# Mutating an antibody Fv against putative copper-exporting P-type ATPase A

Target, putative copper-exporting P-type ATPase A from Methanosarcinaceae: MTQEIININGMMCGHCQATVEKAIKAVKGVKNVKVDLEKKQAAVEYDDAATDMSKIKKAVTDAGYEVVV

Starting Fv, numbered sequentially along each chain: VH: QVQLQQSRAELARPGASVKMSCKASGYTYTGYTIQWVKQRPGQALEWIGYIDLSNGYTKNNQKFKDKATLTADKSSSTAYMQLSSLTSDDSAVYYCARMDYDIMYWGQGTTLTVSS VL: DIVLTQSPAILSVTPGDSVSLSCRASQSVDDPFHWYQQRSHESPRLLITYATTLESGIPSRFSGNGSGTDFTLNINSVETEDFGMYFCQQPYPNTITFGGGTKLEIK

Predicted structure:
Amino acid sequence: MTQEIININGMMCGHCQATVEKAIKAVKGVKNVKVDLEKKQAAVEYDDAATDMSKIKKAVTDAGYEVVV
Amino acid sequence: QVQLQQSRAELARPGASVKMSCKASGYTYTGYTIQWVKQRPGQALEWIGYIDLSNGYTKNNQKFKDKATLTADKSSSTAYMQLSSLTSDDSAVYYCARMDYDIMYWGQGTTLTVSS
Amino acid sequence: DIVLTQSPAILSVTPGDSVSLSCRASQSVDDPFHWYQQRSHESPRLLITYATTLESGIPSRFSGNGSGTDFTLNINSVETEDFGMYFCQQPYPNTITFGGGTKLEIK
């Protein structure tokens, strides 16, 4: 299990938090996600045999949010 | 309780620029967003964009990308909107609103009149 | 982007009538969907949050229903203070969309 932090811009509201969490949870291999609106971060736990950060970050950008590099 | 105090009504000539303000008071935490909304007389509300006071991040409605510039002063909890190259179409009431979760809390509005 | 289409644009009624205002979204909306009232020369006033939740201090003659793409604001027995503009709003995914408004006016 791998844990990573993704920095995200564009989350302006509580619904944004829920949307990003839902998008990341839908990626196969993601175990857990927690979004912190104040820190502008998503903490993600995933199985690196099943997925990778590229797929998780794509889920965030596909949901309409900006991943900070 | 948070109050949003917007700057006074503005009168401007075509081609000029104007900068209006939206000051949050009664709350010192600046981790929220300030939304800007345009309303011409008798017309619908148009979302201009927002600024995140915690880090200065902005997102604009594409319609307003060359018209409105959003800035902030985090230390004074004040958001600013500058409107450039004014035309009569820019005459409107401009609201700021604080976004708290999914709910907007509105300022009183700033009226801009653009006339020759 | 989601487009919110309100109908009718103008609704002329007599006090005491019951009315329904429609807002249709161009694609399904799962959660935050709000209704606002705006009287002349005033800031918008929040009436209904999350399609159905009546805000504190709003009279019980107001109610909301709907989900997905079709949302309705109901006013049972319109009173004279209810005349004005009504807007639906959706702050999703990272933009804010307002409906074009319904003007509720006296017949």

All structures and binding effects here were computed, and only experiments could confirm them.

## Trial 1: heavy Met99 to Ser, light Pro32 to Gly, light Thr95 to Ser

Mutating heavy Met99 to Ser, light Pro32 to Gly and light Thr95 to Ser made predicted binding weaker. These mutations trimmed side chains in CDR-H3, CDR-L1 and CDR-L3, respectively. Neither design could be placed reliably on the target, so contacts offered no explanation. The starting Fv remained the template, the best design so far.

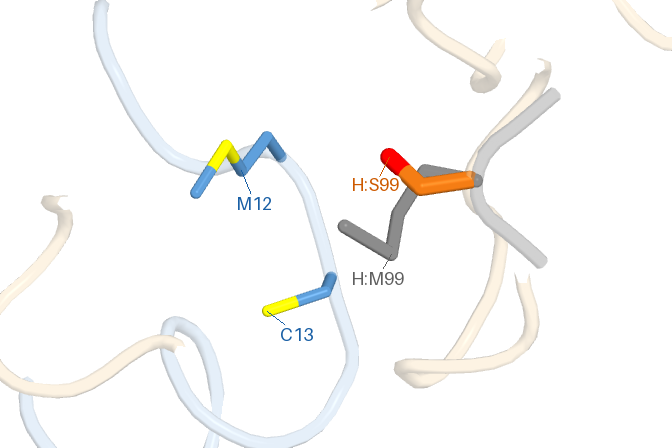
Heavy Met99 to Ser near target Met12 and Cys13, with the old side chain gray, the new one orange and target residues blue. Here and below, any dashes link polar atoms that lie close in one sampled model; the text goes by what most predictions agree on, which may be fewer bonds.

## Trial 2: heavy Gln35 to His, heavy Asp102 to Tyr, light Thr95 to Ile

The variant combining heavy Gln35 to His, heavy Asp102 to Tyr and light Thr95 to Ile was judged neutral for predicted binding. New rings in CDR-H1 and CDR-H3 and a more hydrophobic CDR-L3 left the binding mode uncertain, and the template was unchanged.

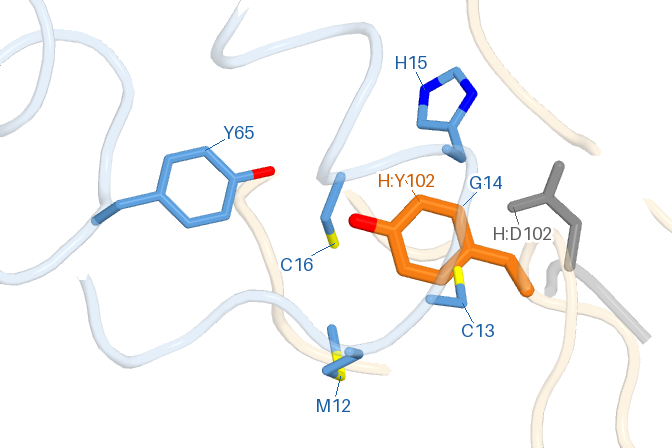
Heavy Asp102 to Tyr, with target Met12 through Cys16 and Tyr65.

## Trial 3: heavy Thr30 to Ser

For the heavy Thr30 to Ser variant, predicted affinity held steady. This CDR-H1 mutation removed a methyl group and kept the hydroxyl. There was still no dependable complex to interpret, and the template kept threonine.

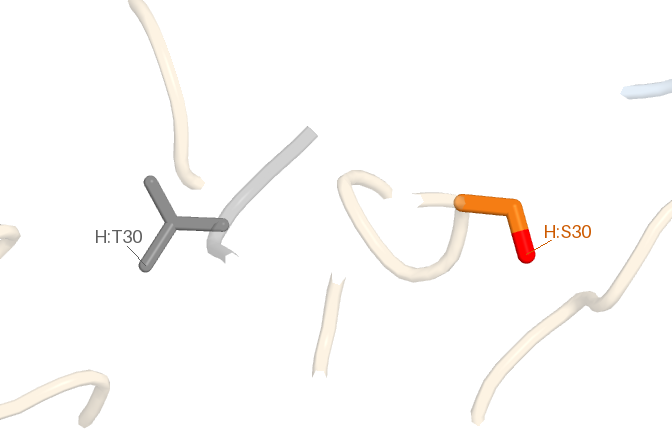
Heavy Thr30 to Ser, with the old binder laid onto the new pose and no target residue close enough to draw.

## Trial 4: light Pro93 to Arg

With light Pro93 mutated to Arg, the binder was predicted to bind more strongly than the template. A credible complex emerged, in which the backbone of this CDR-L3 residue hydrogen-bonded to target Tyr65. Proline restricts a loop and lacks an amide hydrogen, so its removal may have mattered as much as the new side chain. This variant became the template.

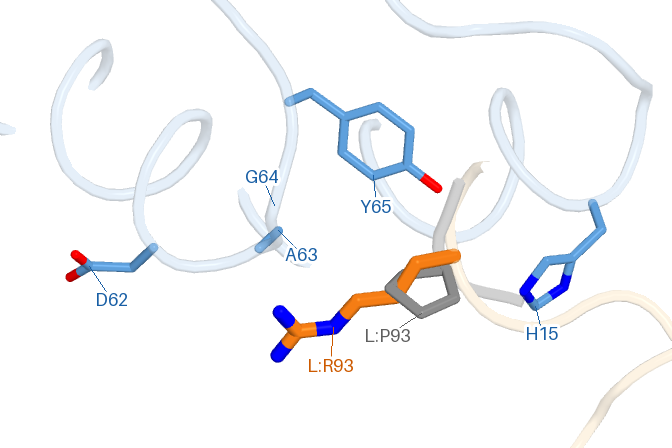
Light Pro93 to Arg, with target His15 and Asp62 through Tyr65.

## Trial 5: light Asp30 to Glu

Light Asp30 to Glu made no real difference to predicted binding. In CDR-L1, aspartate had grazed target His15, whereas the longer glutamate formed a salt bridge with target Lys22. Heavy Tyr29 also met target Glu38, and light Arg93 hydrogen-bonded to the backbone of target Ala63. The polar gains may only have repaid the cost of shedding water. Aspartate stayed.

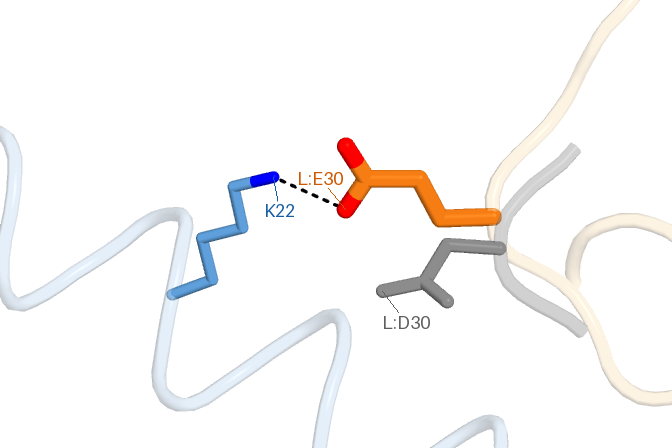
Light Asp30 to Glu, with target Lys22.

## Trial 6: light Tyr92 to His

The computed verdict on light Tyr92 to His was neutral for binding. The CDR-L3 tyrosine had made no lasting contact with the target, and histidine only brushed target His15. So marginal a contact apparently added little, and the mutation was dropped.

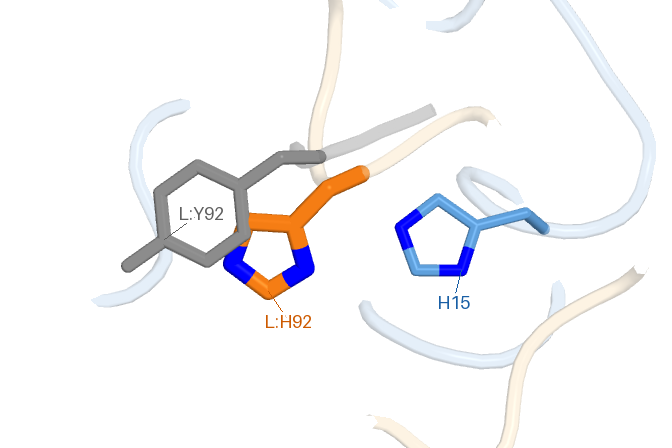
Light Tyr92 to His, with target His15.

## Trial 7: heavy Tyr57 to Phe, Tyr101 to Phe and Asp102 to Tyr

For the variant with heavy Tyr57 to Phe, Tyr101 to Phe and Asp102 to Tyr, predicted affinity declined. In the template, heavy Tyr57 lay against target Asn9 and Gly10, heavy Tyr101 engaged target Gly14, and heavy Asp102 hydrogen-bonded to the backbone of target Gly14 and His15. The variant had no reliable placement and was discarded. Backbone amides at the start of a helix suit a carboxylate, making the lost aspartate a plausible but unisolated cause.

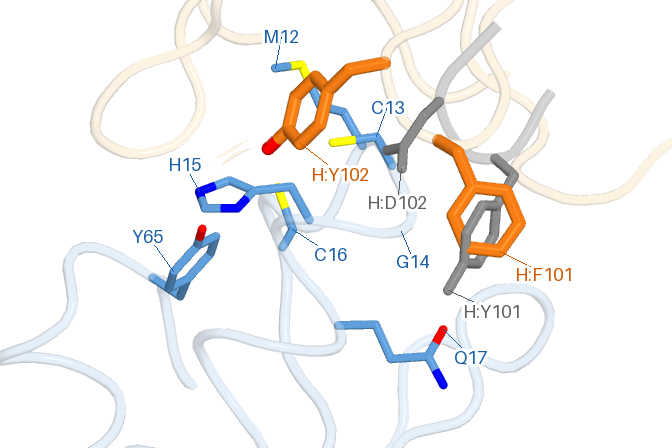
Heavy Asp102 to Tyr and Tyr101 to Phe, laid onto the template's pose, with target Met12 through Gln17 and Tyr65.

## Trial 8: heavy Tyr101 to Phe

Evaluated alone, heavy Tyr101 to Phe gave a binder expected to bind about as strongly as the template. This CDR-H3 residue kept its packing and main-chain hydrogen bond with target Gly14 and also reached target Leu37, while heavy Ser54 gained a hydrogen bond to target Lys40. The tyrosine hydroxyl seemed dispensable, but the template stood.

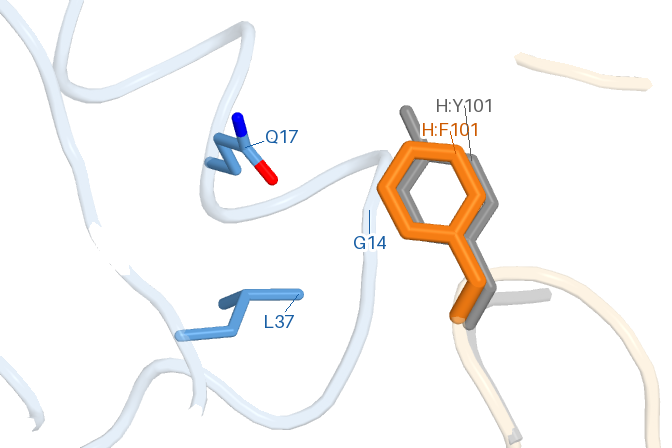
Heavy Tyr101 to Phe, with target Gly14, Gln17 and Leu37.

## Trial 9: heavy Tyr50 to Asn, light Arg93 to Tyr, light Thr95 to Leu

Together, heavy Tyr50 to Asn, light Arg93 to Tyr and light Thr95 to Leu made predicted binding much weaker. Heavy Tyr50, in CDR-H2, had rested on target Met12 and hydrogen-bonded to the backbone of target Gly10. Light Arg93 had bonded to target Tyr65, and light Thr95 had skimmed target Met12. No trustworthy complex remained, and the variant was rejected without any one mutation being singled out.

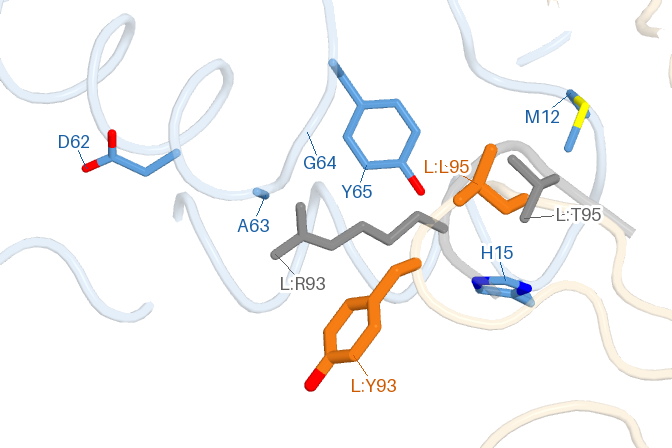
Light Arg93 to Tyr and Thr95 to Leu, with target Met12, His15 and Asp62 through Tyr65.

## Trial 10: heavy Thr30 to Tyr, heavy Tyr50 to Glu, light Asn94 to Asp

Combining heavy Thr30 to Tyr, heavy Tyr50 to Glu and light Asn94 to Asp was predicted to be strongly destabilizing for binding. Heavy Thr30 had just reached target Glu38, and light Asn94 had sat loosely among target Gly10, Met12, Cys16, Gly64 and Tyr65. Losing the heavy Tyr50 ring and bringing negative charges near the nonpolar target Met12 may have hurt, though the variant's placement was too uncertain to tell. The template was retained.

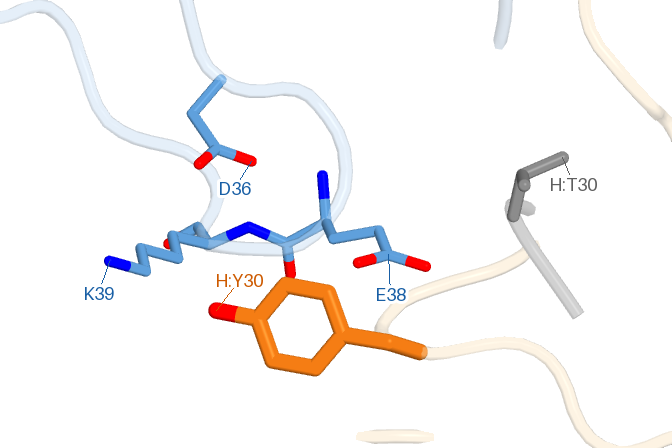
Heavy Thr30 to Tyr, laid onto the template's pose, with target Asp36, Glu38 and Lys39.

## Trial 11: light Pro91 to Leu

For the light Pro91 to Leu variant, predicted affinity improved greatly. Proline had leaned on target His15, while leucine made only glancing contact with target Met12 and Cys13. Elsewhere, light Arg93 gained hydrogen bonds to the backbone of target Asp62 and Ala63, and heavy Ser54 bonded to target Lys40. Leucine's own contacts hardly explained the gain, so removing proline may have let CDR-L3 settle better. This variant became the template.

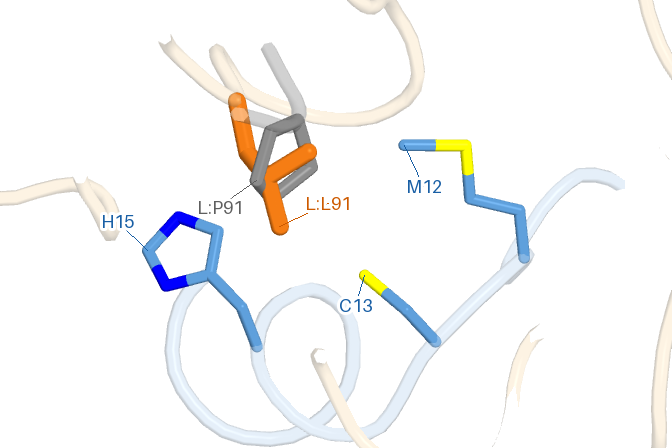
Light Pro91 to Leu, with target Met12, Cys13 and His15.

## Trial 12: light Tyr92 to His

Evaluated again, light Tyr92 to His gave a binder predicted to bind more weakly than the new template. Neither residue held a contact with the target, but light Asn94 lost its hydrogen bond to the backbone of target Gly64. Tyrosine, which was kept, may have supported the loop once light Leu91 was present. A mutation's effect can thus depend on its neighbors.

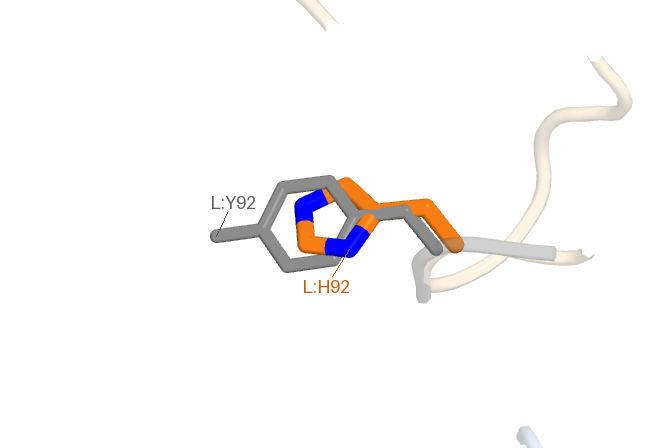
Light Tyr92 to His, with no target residue near enough to draw.

## Trial 13: light Leu91 to Lys

Light Leu91 to Lys made modelled binding far weaker. Lysine pressed against target Met12 and hydrogen-bonded to target His15, while heavy Tyr57 and Tyr101 gained bonds to target Glu66 and His15, respectively. However, heavy Asn55 lost its hydrogen bond to target Asn9, heavy Asp102 its bond to the target His15 backbone, and light Asp30 its salt bridge with target Lys22. Accommodating a charge here probably cost more than the new contacts returned, and leucine stayed.

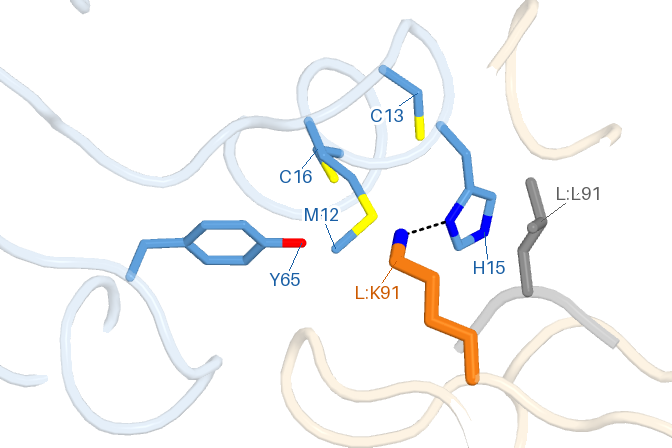
Light Leu91 to Lys, with target Met12, Cys13, His15, Cys16 and Tyr65.

## Trial 14: heavy Tyr57 to Phe

Heavy Tyr57 to Phe came out neutral for predicted binding. Either ring at this CDR-H2 position covered target Asn9, Gly10 and Glu66, suggesting that the hydroxyl contributed little. The template kept tyrosine.

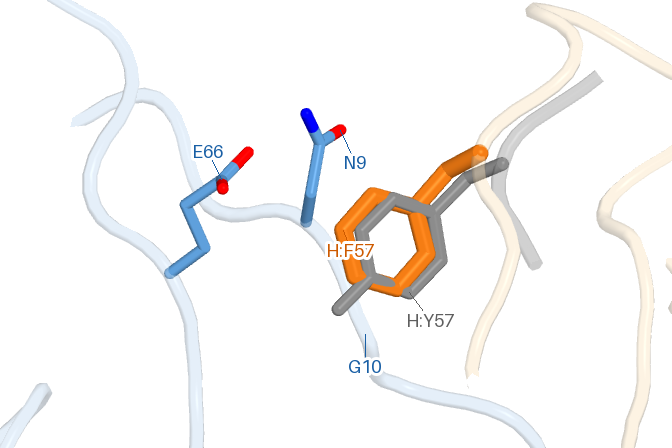
Heavy Tyr57 to Phe, with target Asn9, Gly10 and Glu66.

## Trial 15: light Leu91 to Trp

For the light Leu91 to Trp variant, computed affinity fell. Tryptophan made fuller contact than leucine, lying against target Met12 and His15, and heavy Asp102 gained a hydrogen bond to that histidine. Yet heavy Thr33 lost its bond to the target Met12 backbone, and heavy Tyr50 and Met99 lost their packing with target Gly10 and Cys13, respectively. The bulky ring may have nudged the target away from the heavy chain, and it was not adopted.

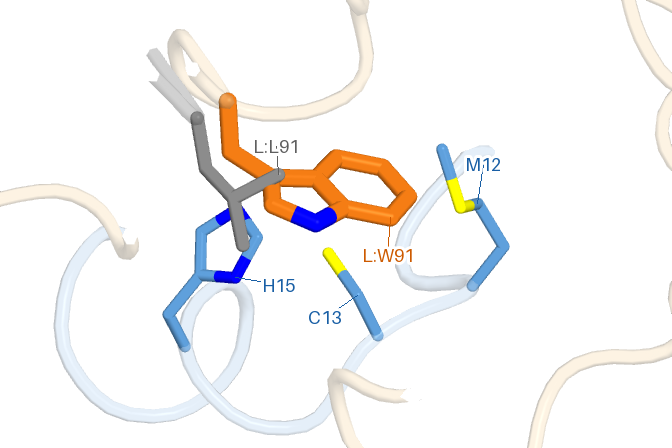
Light Leu91 to Trp, with target Met12, Cys13 and His15.

## Trial 16: heavy Thr33 to Asp

With heavy Thr33 mutated to Asp, the binder was expected to bind more weakly than the template. This CDR-H1 residue still touched target Met12 but no longer hydrogen-bonded to its backbone. Aspartate instead formed a salt bridge with target Lys40, which lost its bond to heavy Ser54. The charge pair was apparently a poor exchange, and threonine remained.

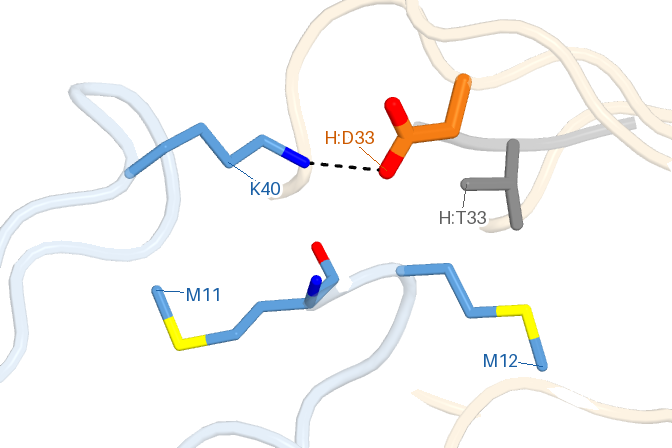
Heavy Thr33 to Asp, with target Met11, Met12 and Lys40.

## Trial 17: heavy Tyr50 to Leu

Heavy Tyr50 to Leu made predicted binding much weaker. Leucine still met target Met12 but gave up both packing and hydrogen bonding with target Gly10. Heavy Thr33 and light Asn94 also lost their bonds to the target backbone at Met12 and Gly64, respectively. A shorter, branched side chain seemed unable to support this region, so the template was unchanged.

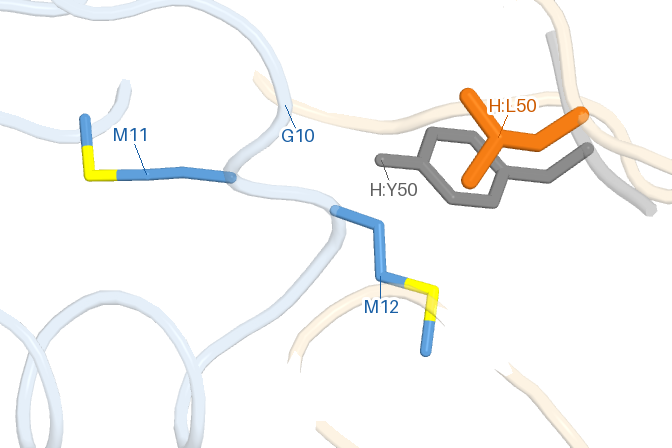
Heavy Tyr50 to Leu, with target Gly10, Met11 and Met12.

## Trial 18: heavy Thr30 to Ser, Tyr50 to Phe and Tyr101 to Lys

The variant carrying heavy Thr30 to Ser, Tyr50 to Phe and Tyr101 to Lys was predicted to stabilize binding and became the template. Serine only grazed target Glu38, to which threonine had hydrogen-bonded. Phenylalanine lost the bond to the target Gly10 backbone but, unlike leucine, stayed against both Gly10 and Met12. Lysine kept the main-chain bond with target Gly14 without tyrosine's packing. These contacts did not explain the improvement, and no mutation could be credited alone.

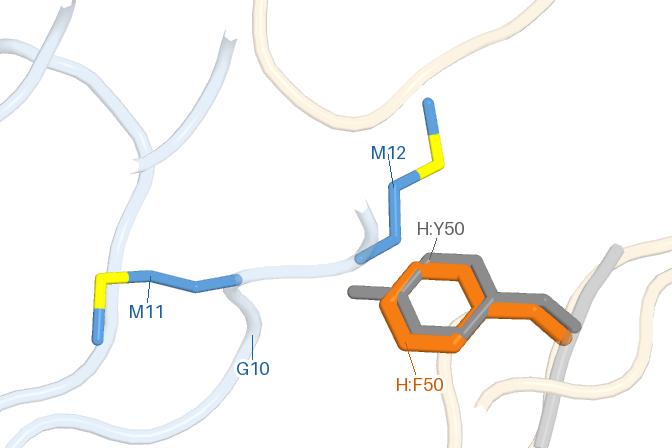
Heavy Tyr50 to Phe, with target Gly10, Met11 and Met12.

## The final design

The trial 18 variant was best overall, with a confidently modelled interface and far stronger predicted binding than the starting Fv. It carried heavy Thr30 to Ser, Tyr50 to Phe and Tyr101 to Lys, plus light Pro91 to Leu and Pro93 to Arg.

Final sequence: VH: QVQLQQSRAELARPGASVKMSCKASGYTYSGYTIQWVKQRPGQALEWIGFIDLSNGYTKNNQKFKDKATLTADKSSSTAYMQLSSLTSDDSAVYYCARMDKDIMYWGQGTTLTVSS VL: DIVLTQSPAILSVTPGDSVSLSCRASQSVDDPFHWYQQRSHESPRLLITYATTLESGIPSRFSGNGSGTDFTLNINSVETEDFGMYFCQQLYRNTITFGGGTKLEIK

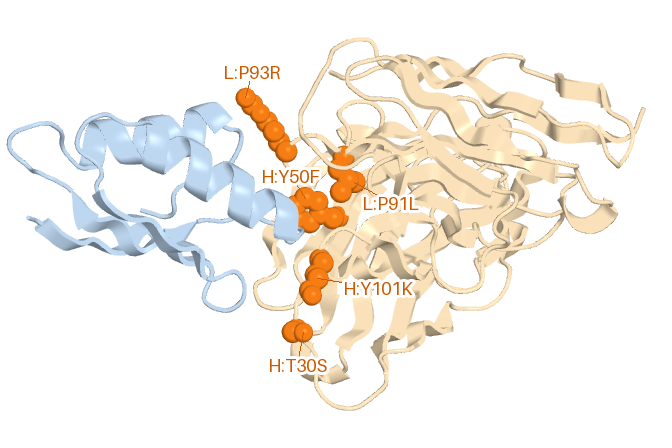
The final complex, with the target pale blue, the binder pale orange and side chains that differ from the start as orange spheres.

## What the target favored

The predictions favored surrounding target Met12 with uncharged side chains: heavy Thr33 and Phe50, and light Asn94 and Ile96. An aromatic ring at heavy 50 and 57 appeared to suit the surface around target Gly10, with neither hydroxyl essential.

Polar groups secured the surroundings. Heavy Asp102 and light Asp31 hydrogen-bonded to target His15, while heavy Asp52 and light Asp30 paired with target Lys40 and Lys22, respectively. Heavy 101 bonded to target Gly14 through its backbone, which may explain its tolerance of different side chains.

The clearest predicted gains came from replacing CDR-L3 prolines, with a medium-sized nonpolar residue at light 91 and with arginine at light 93, beside the backbone of target Asp62 and Ala63. The predictions disfavored lysine or tryptophan at light 91, histidine at light 92 alongside Leu91, aspartate at heavy 33 and a nonaromatic residue at heavy 50. Above all, they argued against adding new contacts at the expense of the established hydrogen-bond network.